A Helical Minibinder Against a Ribonuclease H-like Protein from Rosa

The starting design is a 65-residue minibinder that lays its second and third helices across a helix and neighbouring strands of its target, a putative ribonuclease H-like domain-containing protein from Rosa.

Target: MARHDEYMQANRSAAISFQDRSQPKKHWTPPADGFLKLNADGSFLPSIPYGGTGGVIRDSHGQFIAGFSCRMEFVSSPLHIELLALKNGLELLQAMQITRAVVESDCLLAVQAINLTVGELSSLSALITDLQSLLAATTEVELYFVPRQANVVAHRLASCSYESNINVDWFVNAPKFISDALMYDFHRI

Starting design: DDDAEEEAKILALLRELSEESGFDQETVDDMVELKKRYPGKPTKEGVESLVKYAQRRKARRRRRR

The two are predicted to dock like this:
């Protein structure tokens, strides 16, 4: 009887350990010194031929540097708007002459398409190529997948594009409606 | 010295270009402060790139009002 229980316990422990090793980070973390971190997110409503992009750039102390909210027309899918959000953010980094950055997205398909170039003969292949070129032109940049809980500020900025319907860039001074999300991320550092 | 004086001239160019482009004073101040804090050394090309980027966004904003 005791030997059977030991076998059952060992099998359960192994399964739990495997699942735990595959868990990503649960909260936002600042980049290393000398790097800025861009978080980007896209928002898509299936019945409307447009979407919203949002992004935030923060430093190694978690300080707000810049952000954007942008309404994008002729959006065909959730993947499409996520790729556009990344493009918007990389263009802002380029305009600011930032050469050392970490880029994060909560869209695994977007990260895989850009980093792994897997199976892309879709209508989005030109956009993915543009993103790969933007990344290659930056001295030190890496793109990572993060869970949605680590991307809340960018999500709020993307959603803002539907309500205000204006394209806005913020430099240095963050808009008030993301203050609590910024503070939440800062306090978990 | 010469580097600090050149940097000040480039930041003044940023202010001038931003004001000529019709940005409000708060936006101009924020763009200047951004380039003061987040360096590399500012360059004329970088200042012009930032102003052009911001002009593109402002034009879309105005059209949607």
């Amino acid at each position: 009887m005791a030997r059977h229980d030991e076998y059952m316990q060992a099998n359960r422990s192994a399964a739990i350990s495997f699942q735990d090793r595959s868990q990503p980070k649960k909260h936002w973390t600042p980049p290393a010194d000398g790097f800025l971190k861009l978080n980007a997110d896209g928002s898509f409503l299936p019945s409307i031929p447009y979407g919203g992009t949002g992004g935030v750039i923060r430093d190694s102390h978690g300080q707000f540097i810049a952000g954007f909210s942008c309404r994008m027309e002729f959006v065909s899918s959730p993947l499409h708007i996520e790729l556009l959000a990344l493009k918007n953010g990389l263009e802002l980094l380029q305009a600011m002459q930032i050469t050392r950055a970490v880029v994060e997205s909560d869209c695994l398909l977007a990260v895989q398409a850009i980093n792994l170039t897997v199976g892309e003969l879709s209508s989005l292949s030109a956009l993915i190529t543009d993103l790969q070129s933007l990344l290659a032109a930056t001295t030190e940049v890496e793109l990572y997948f993060v869970p949605r809980q680590a991307n809340v500020v960018a999500h709020r900025l993307a959603s803002c594009s539907y309500e205000s319907n204006i394209n806005v860039d913020w430099f240095v001074n963050a808009p008030k409606f993301i203050s609590d999300a910024l503070m939440y991320d800062f306090h978990r550092i | 010295d010469d580097d600090a004086e050149e940097e000040a001239k480039i930041l003044a160019l940023l202010r001038e270009l931003s004001e000529e482009s019709g940005f409000d004073q708060e936006t101009v101040d924020d763009m200047v402060e951004l380039k003061k804090r987040y360096p590399g050394k500012p360059t004329k090309e970088g200042v012009e790139s930032l102003v052009k980027y911001a002009q593109r966004r402002k034009a879309r904003r105005r059209r949607r009002r």

Binder residues Asp30, Met31, Leu34 and Leu50 gather around the target's Phe171. The binder's Tyr53 rests against the target helix at Glu91, Leu92 and Ala95 and hydrogen-bonds to target Asp169, which also forms a salt bridge with binder Arg57. The structures and all effects on binding are a prediction model's presumably reasonable guesses, and none has been measured. Each mutant is made from, and compared with, the best design so far, called the template.

1. D30S with Y53E greatly reduces predicted binding. In the template, Asp30 touches target Phe171 and hydrogen-bonds to Asn173, while Tyr53 spans the target's helix and strand. The mutant cannot be placed reliably, so its contacts are unknown. Glutamate would remove the ring and bring negative charge near target Glu91 and Asp169, but either replacement could be responsible.

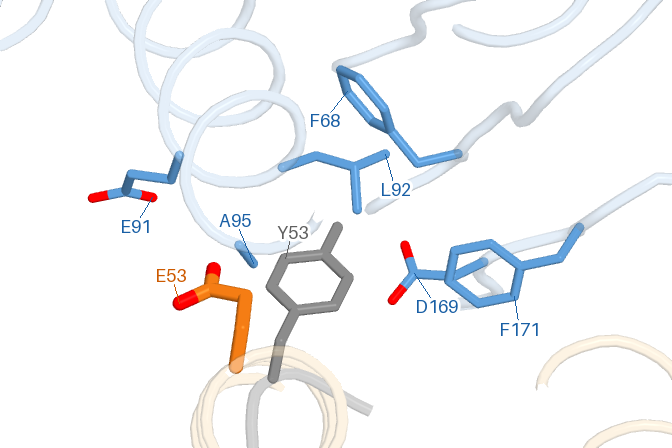
Y53E amid target Glu91, Leu92, Ala95 and Asp169, with the old side chain gray, the new one orange and target residues blue. These views use one predicted model apiece and draw its polar contacts as dashes; the text goes by what most predictions agree on, which may be fewer bonds.

2. R37A is predicted to be neutral. Arg37 only grazes target Val172, and alanine makes no lasting contact, so there seems little to lose here. The template is kept.

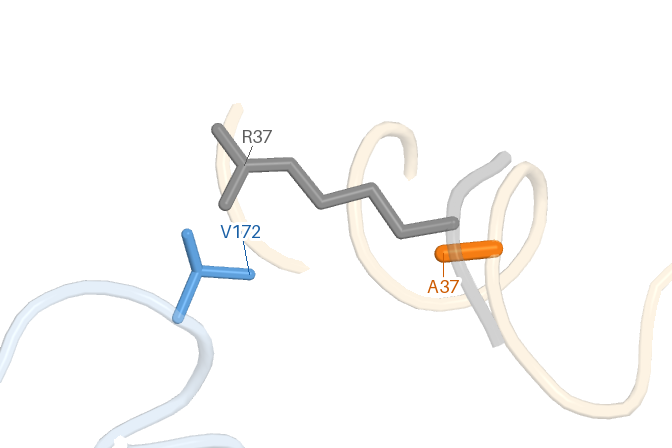
R37A beside target Val172.

3. The mutant carrying L50R and R61Y ranks far lower. Leu50 had leaned on target Phe171, whereas Arg61 had merely brushed target Ile166 and Asn167. No dependable binding mode emerges for the mutant. A charge in the nonpolar cluster is the likelier cause, although the replacements are not separated.

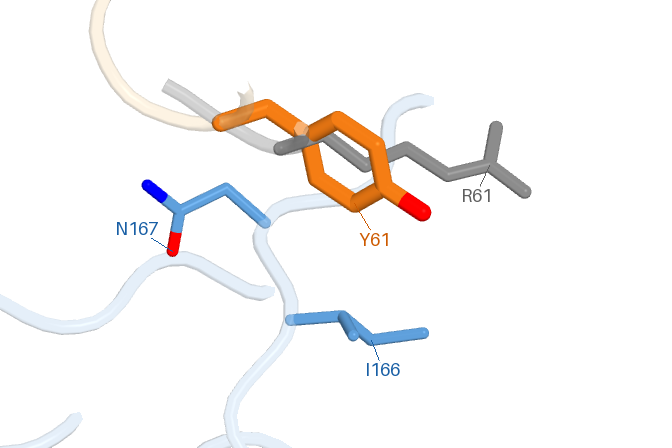
R61Y near target Ile166 and Asn167.

4. Combining D30I and S49I gives a much poorer predicted binder. Again its position on the target is uncertain. Isoleucine cannot reproduce the hydrogen bond from Asp30 to target Asn173, and it may be too bulky where Ser49 skims target Gln94 and Ala95. Either could account for the loss.

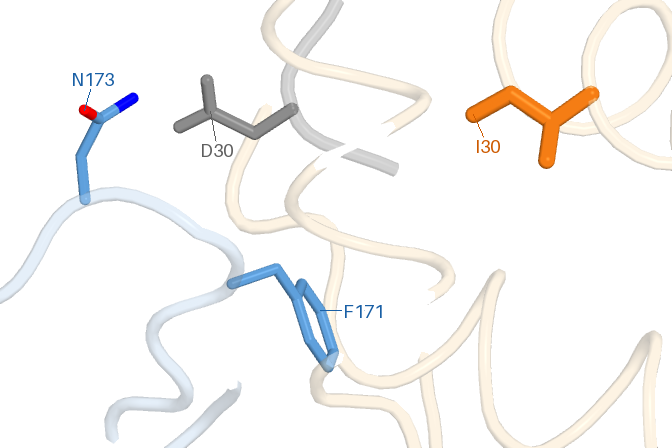
D30I near target Phe171 and Asn173, with the mutant laid onto the template's pose.

5. Y38L improves predicted binding. In the loop after the binder's second helix, tyrosine lay against target Ile65. Leucine instead meets target Met96 and Ile98, while binder Leu34 takes up Ile65 and releases target Val172. The branched aliphatic side chain appears to fit this nonpolar patch better than the ring. This mutant becomes the template.

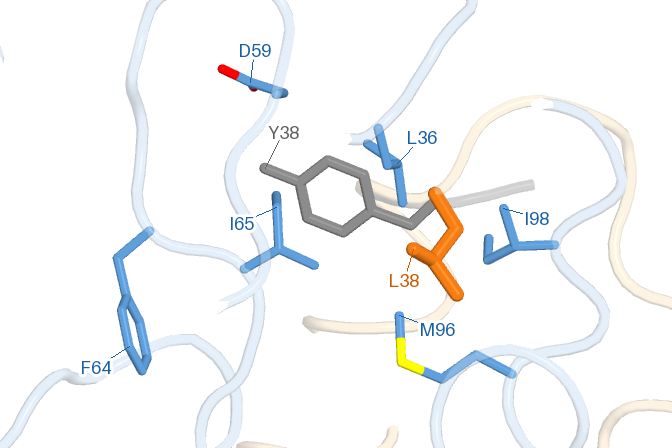
Y38L among target Leu36, Ile65, Met96 and Ile98.

6. Together, E45K and L50W are predicted to weaken binding sharply. Glu45 had only a glancing contact with target Gln97, and lysine finds no stable partner. Trp50 keeps the contact with target Phe171 and adds Ala95 and Met96. However, binder Tyr53 loses both its hydrogen bond and its packing with target Asp169, and binder Arg57 leaves target Cys70.

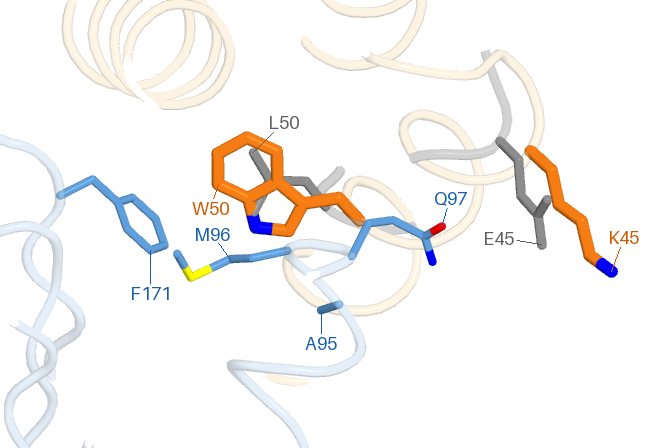
L50W and E45K with target Ala95, Met96, Gln97 and Phe171.

7. L50W alone also ranks far lower, so the loss does not require E45K. The indole reaches target Leu92, Ala95 and Met96 as well as Phe171, but binder Tyr53 again parts from target Asp169, and binder Asp30 from Phe171. In this template, the large ring seems to gain its contacts by displacing its neighbours.

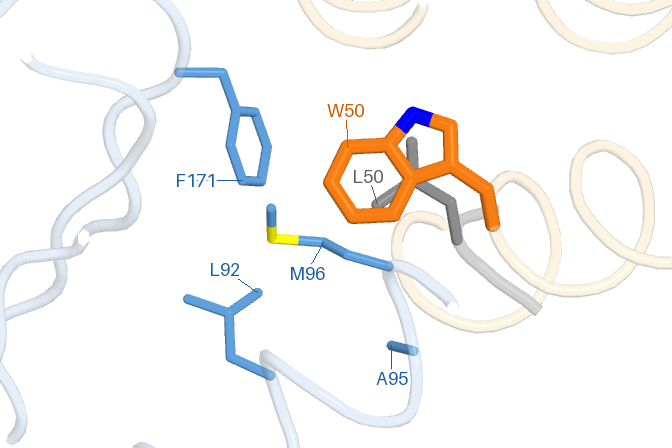
L50W against target Leu92, Ala95, Met96 and Phe171.

8. K58Q leaves predicted binding unchanged. Neither lysine nor glutamine engages the target from this position in the third helix, which probably explains the indifference.

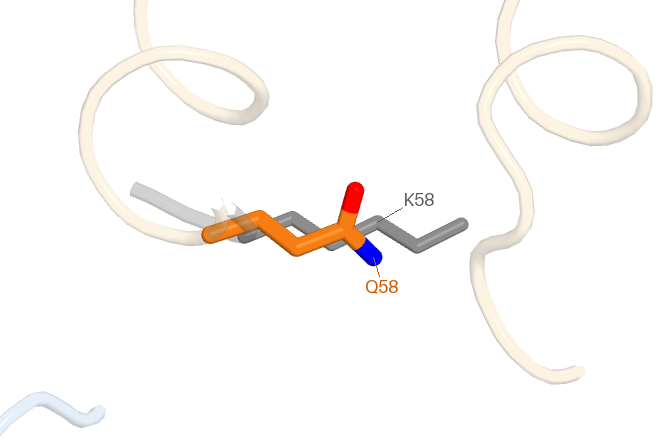
K58Q, with no target residue close enough to be drawn.

9. The pair D30N and G40Q ranks about level with the template. Asn30 preserves the contacts with target Phe171 and Asn173 and adds a hydrogen bond to the Phe171 backbone. In the binder's loop, Gln40 just reaches target Gln97, Ile98 and Thr99, where glycine had no partner. Neither replacement is carried forward.

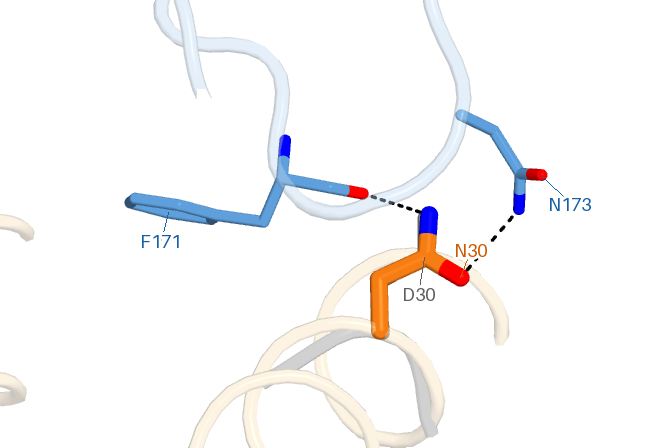
D30N beside target Phe171 and Asn173.

10. On its own, D30N is predicted to be neutral too. Like aspartate, asparagine lies against target Phe171 and hydrogen-bonds to Asn173. This suggests that shape and hydrogen bonding matter more here than negative charge.

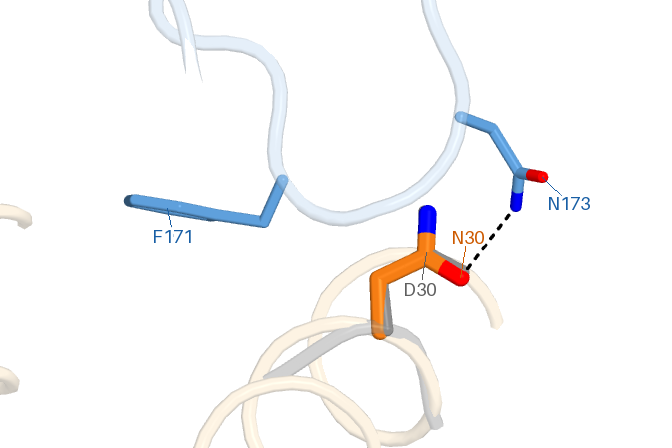
D30N with target Phe171 and Asn173.

11. L34A with R60E yields a better predicted binder. Leu34 touched target Ile65, Met96 and Phe171, of which alanine retains only Phe171. Binder Arg37 now settles against target Ile65 and Val172, and binder Leu38 gains target Leu36. Glu60 lightly touches target Asn167, where arginine had no persistent contact. The smaller Ala34 may let its neighbours approach more closely, but the charge reversal could also contribute. Both replacements enter the template.

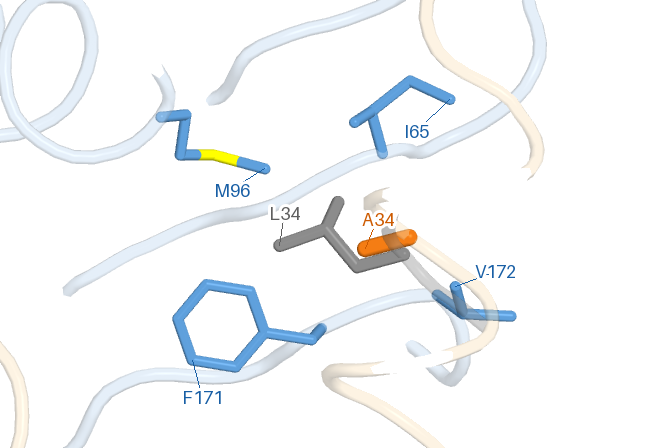
L34A among target Ile65, Met96, Phe171 and Val172.

12. With R61Q and R65Q, predicted binding is essentially unchanged. Gln61 stays against target Asn167 but lacks the arginine's hydrogen bond to its backbone. Gln65 grazes target Asn165, whereas Arg65 had no lasting contact. These arginines near the binder's end appear dispensable, and the template stands.

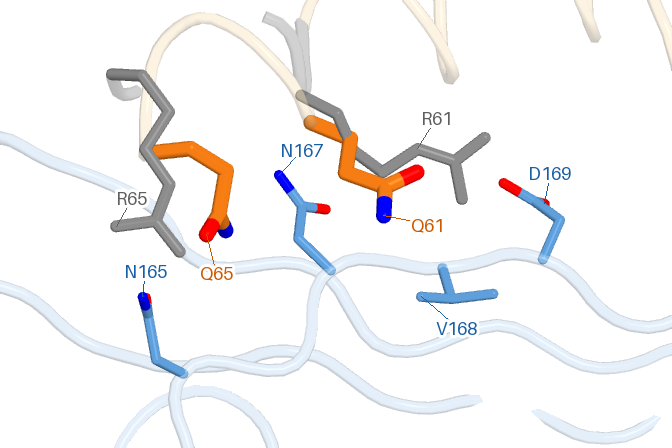
R61Q and R65Q near target Asn165, Asn167, Val168 and Asp169.

13. D30N plus L50W is predicted to be neutral, in contrast to the earlier tryptophan mutants. Asn30 adds a hydrogen bond to the backbone of target Phe171, and Trp50 covers target Ala95, Met96 and Phe171. Binder Ala34 loses Phe171, and binder Tyr53 loses its hydrogen bond to target Asp169 but this time stays packed against it. Ala34 may leave room for the indole, or Asn30 may compensate for it; the mutant does not distinguish these possibilities and is not adopted.

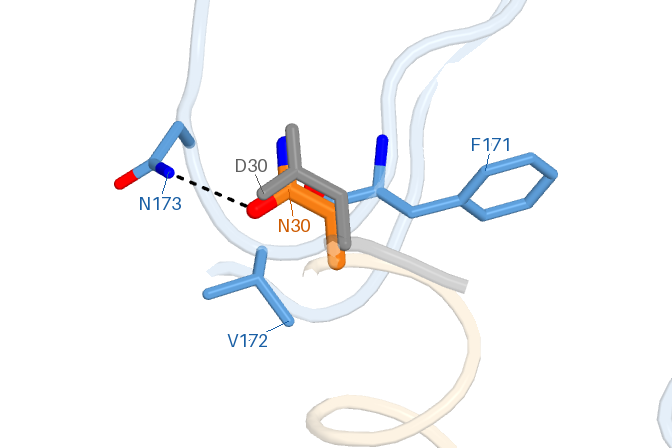
D30N with target Phe171, Val172 and Asn173.

14. G40Q alone ranks about the same as the template. Glutamine forms a hydrogen bond to target Thr99 that glycine lacked. Such a bond at the rim may scarcely repay the cost of displacing water and ordering a flexible side chain. Gly40 stays.

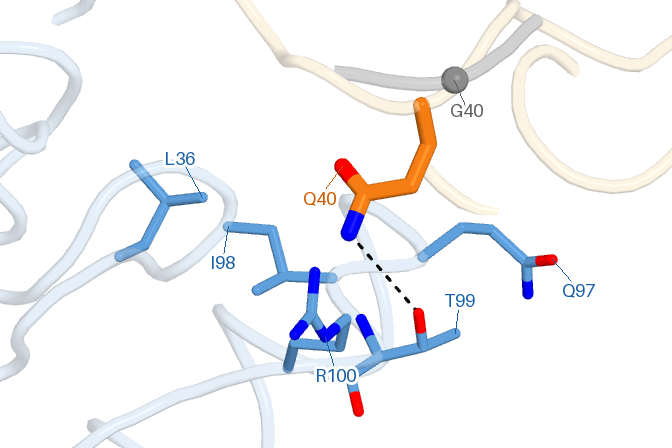
G40Q near target Gln97, Ile98, Thr99 and Arg100.

15. L38F is predicted to be strongly deleterious. Phenylalanine keeps the leucine's contacts with target Leu36 and Ile98 but loses Met96, which the original tyrosine also missed. A flat ring seems to suit this patch poorly, although so modest a change in contacts does not fully explain so large a fall.

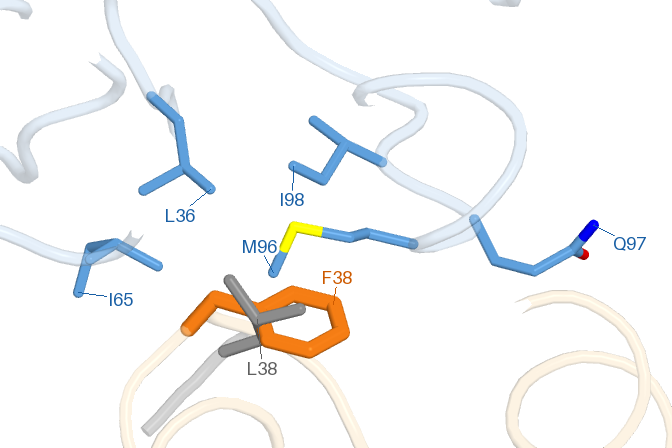
L38F among target Leu36, Ile65, Met96 and Ile98.

The best design overall is mutant 11, which carries L34A, Y38L and R60E. It ranks higher than the starting design, and its interface is predicted with confidence.

Final design: DDDAEEEAKILALLRELSEESGFDQETVDDMVEAKKRLPGKPTKEGVESLVKYAQRRKAERRRRR

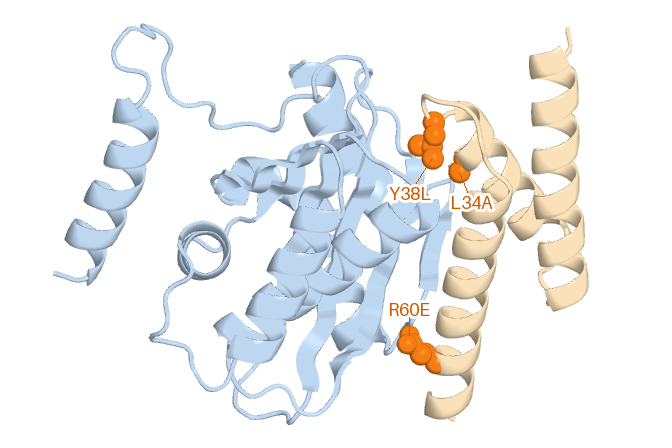
The whole final complex, with the target pale blue, the binder pale orange and the side chains that differ from the start as orange spheres.

The predictions favor a binder that surrounds target Phe171 with compact side chains: Met31, Leu50, alanine at position 34 (tested only alongside Glu60), and aspartate or asparagine at 30 to hydrogen-bond with target Asn173. They favor leucine at binder position 38, against target Leu36, Met96 and Ile98, with binder Arg37 covering target Ile65 and Val172. On the binder's third helix, Tyr53 and Arg57 hold target Asp169 through packing, a hydrogen bond and a salt bridge. Glutamine at binder positions 40, 58, 61 and 65 makes little predicted difference.

The predictions disfavor an aromatic ring at binder position 38, and tryptophan at 50 in the template that retains Leu34. They also caution against charge at 50 or 53, serine or isoleucine at 30, and isoleucine at 49, although that evidence comes only from paired replacements.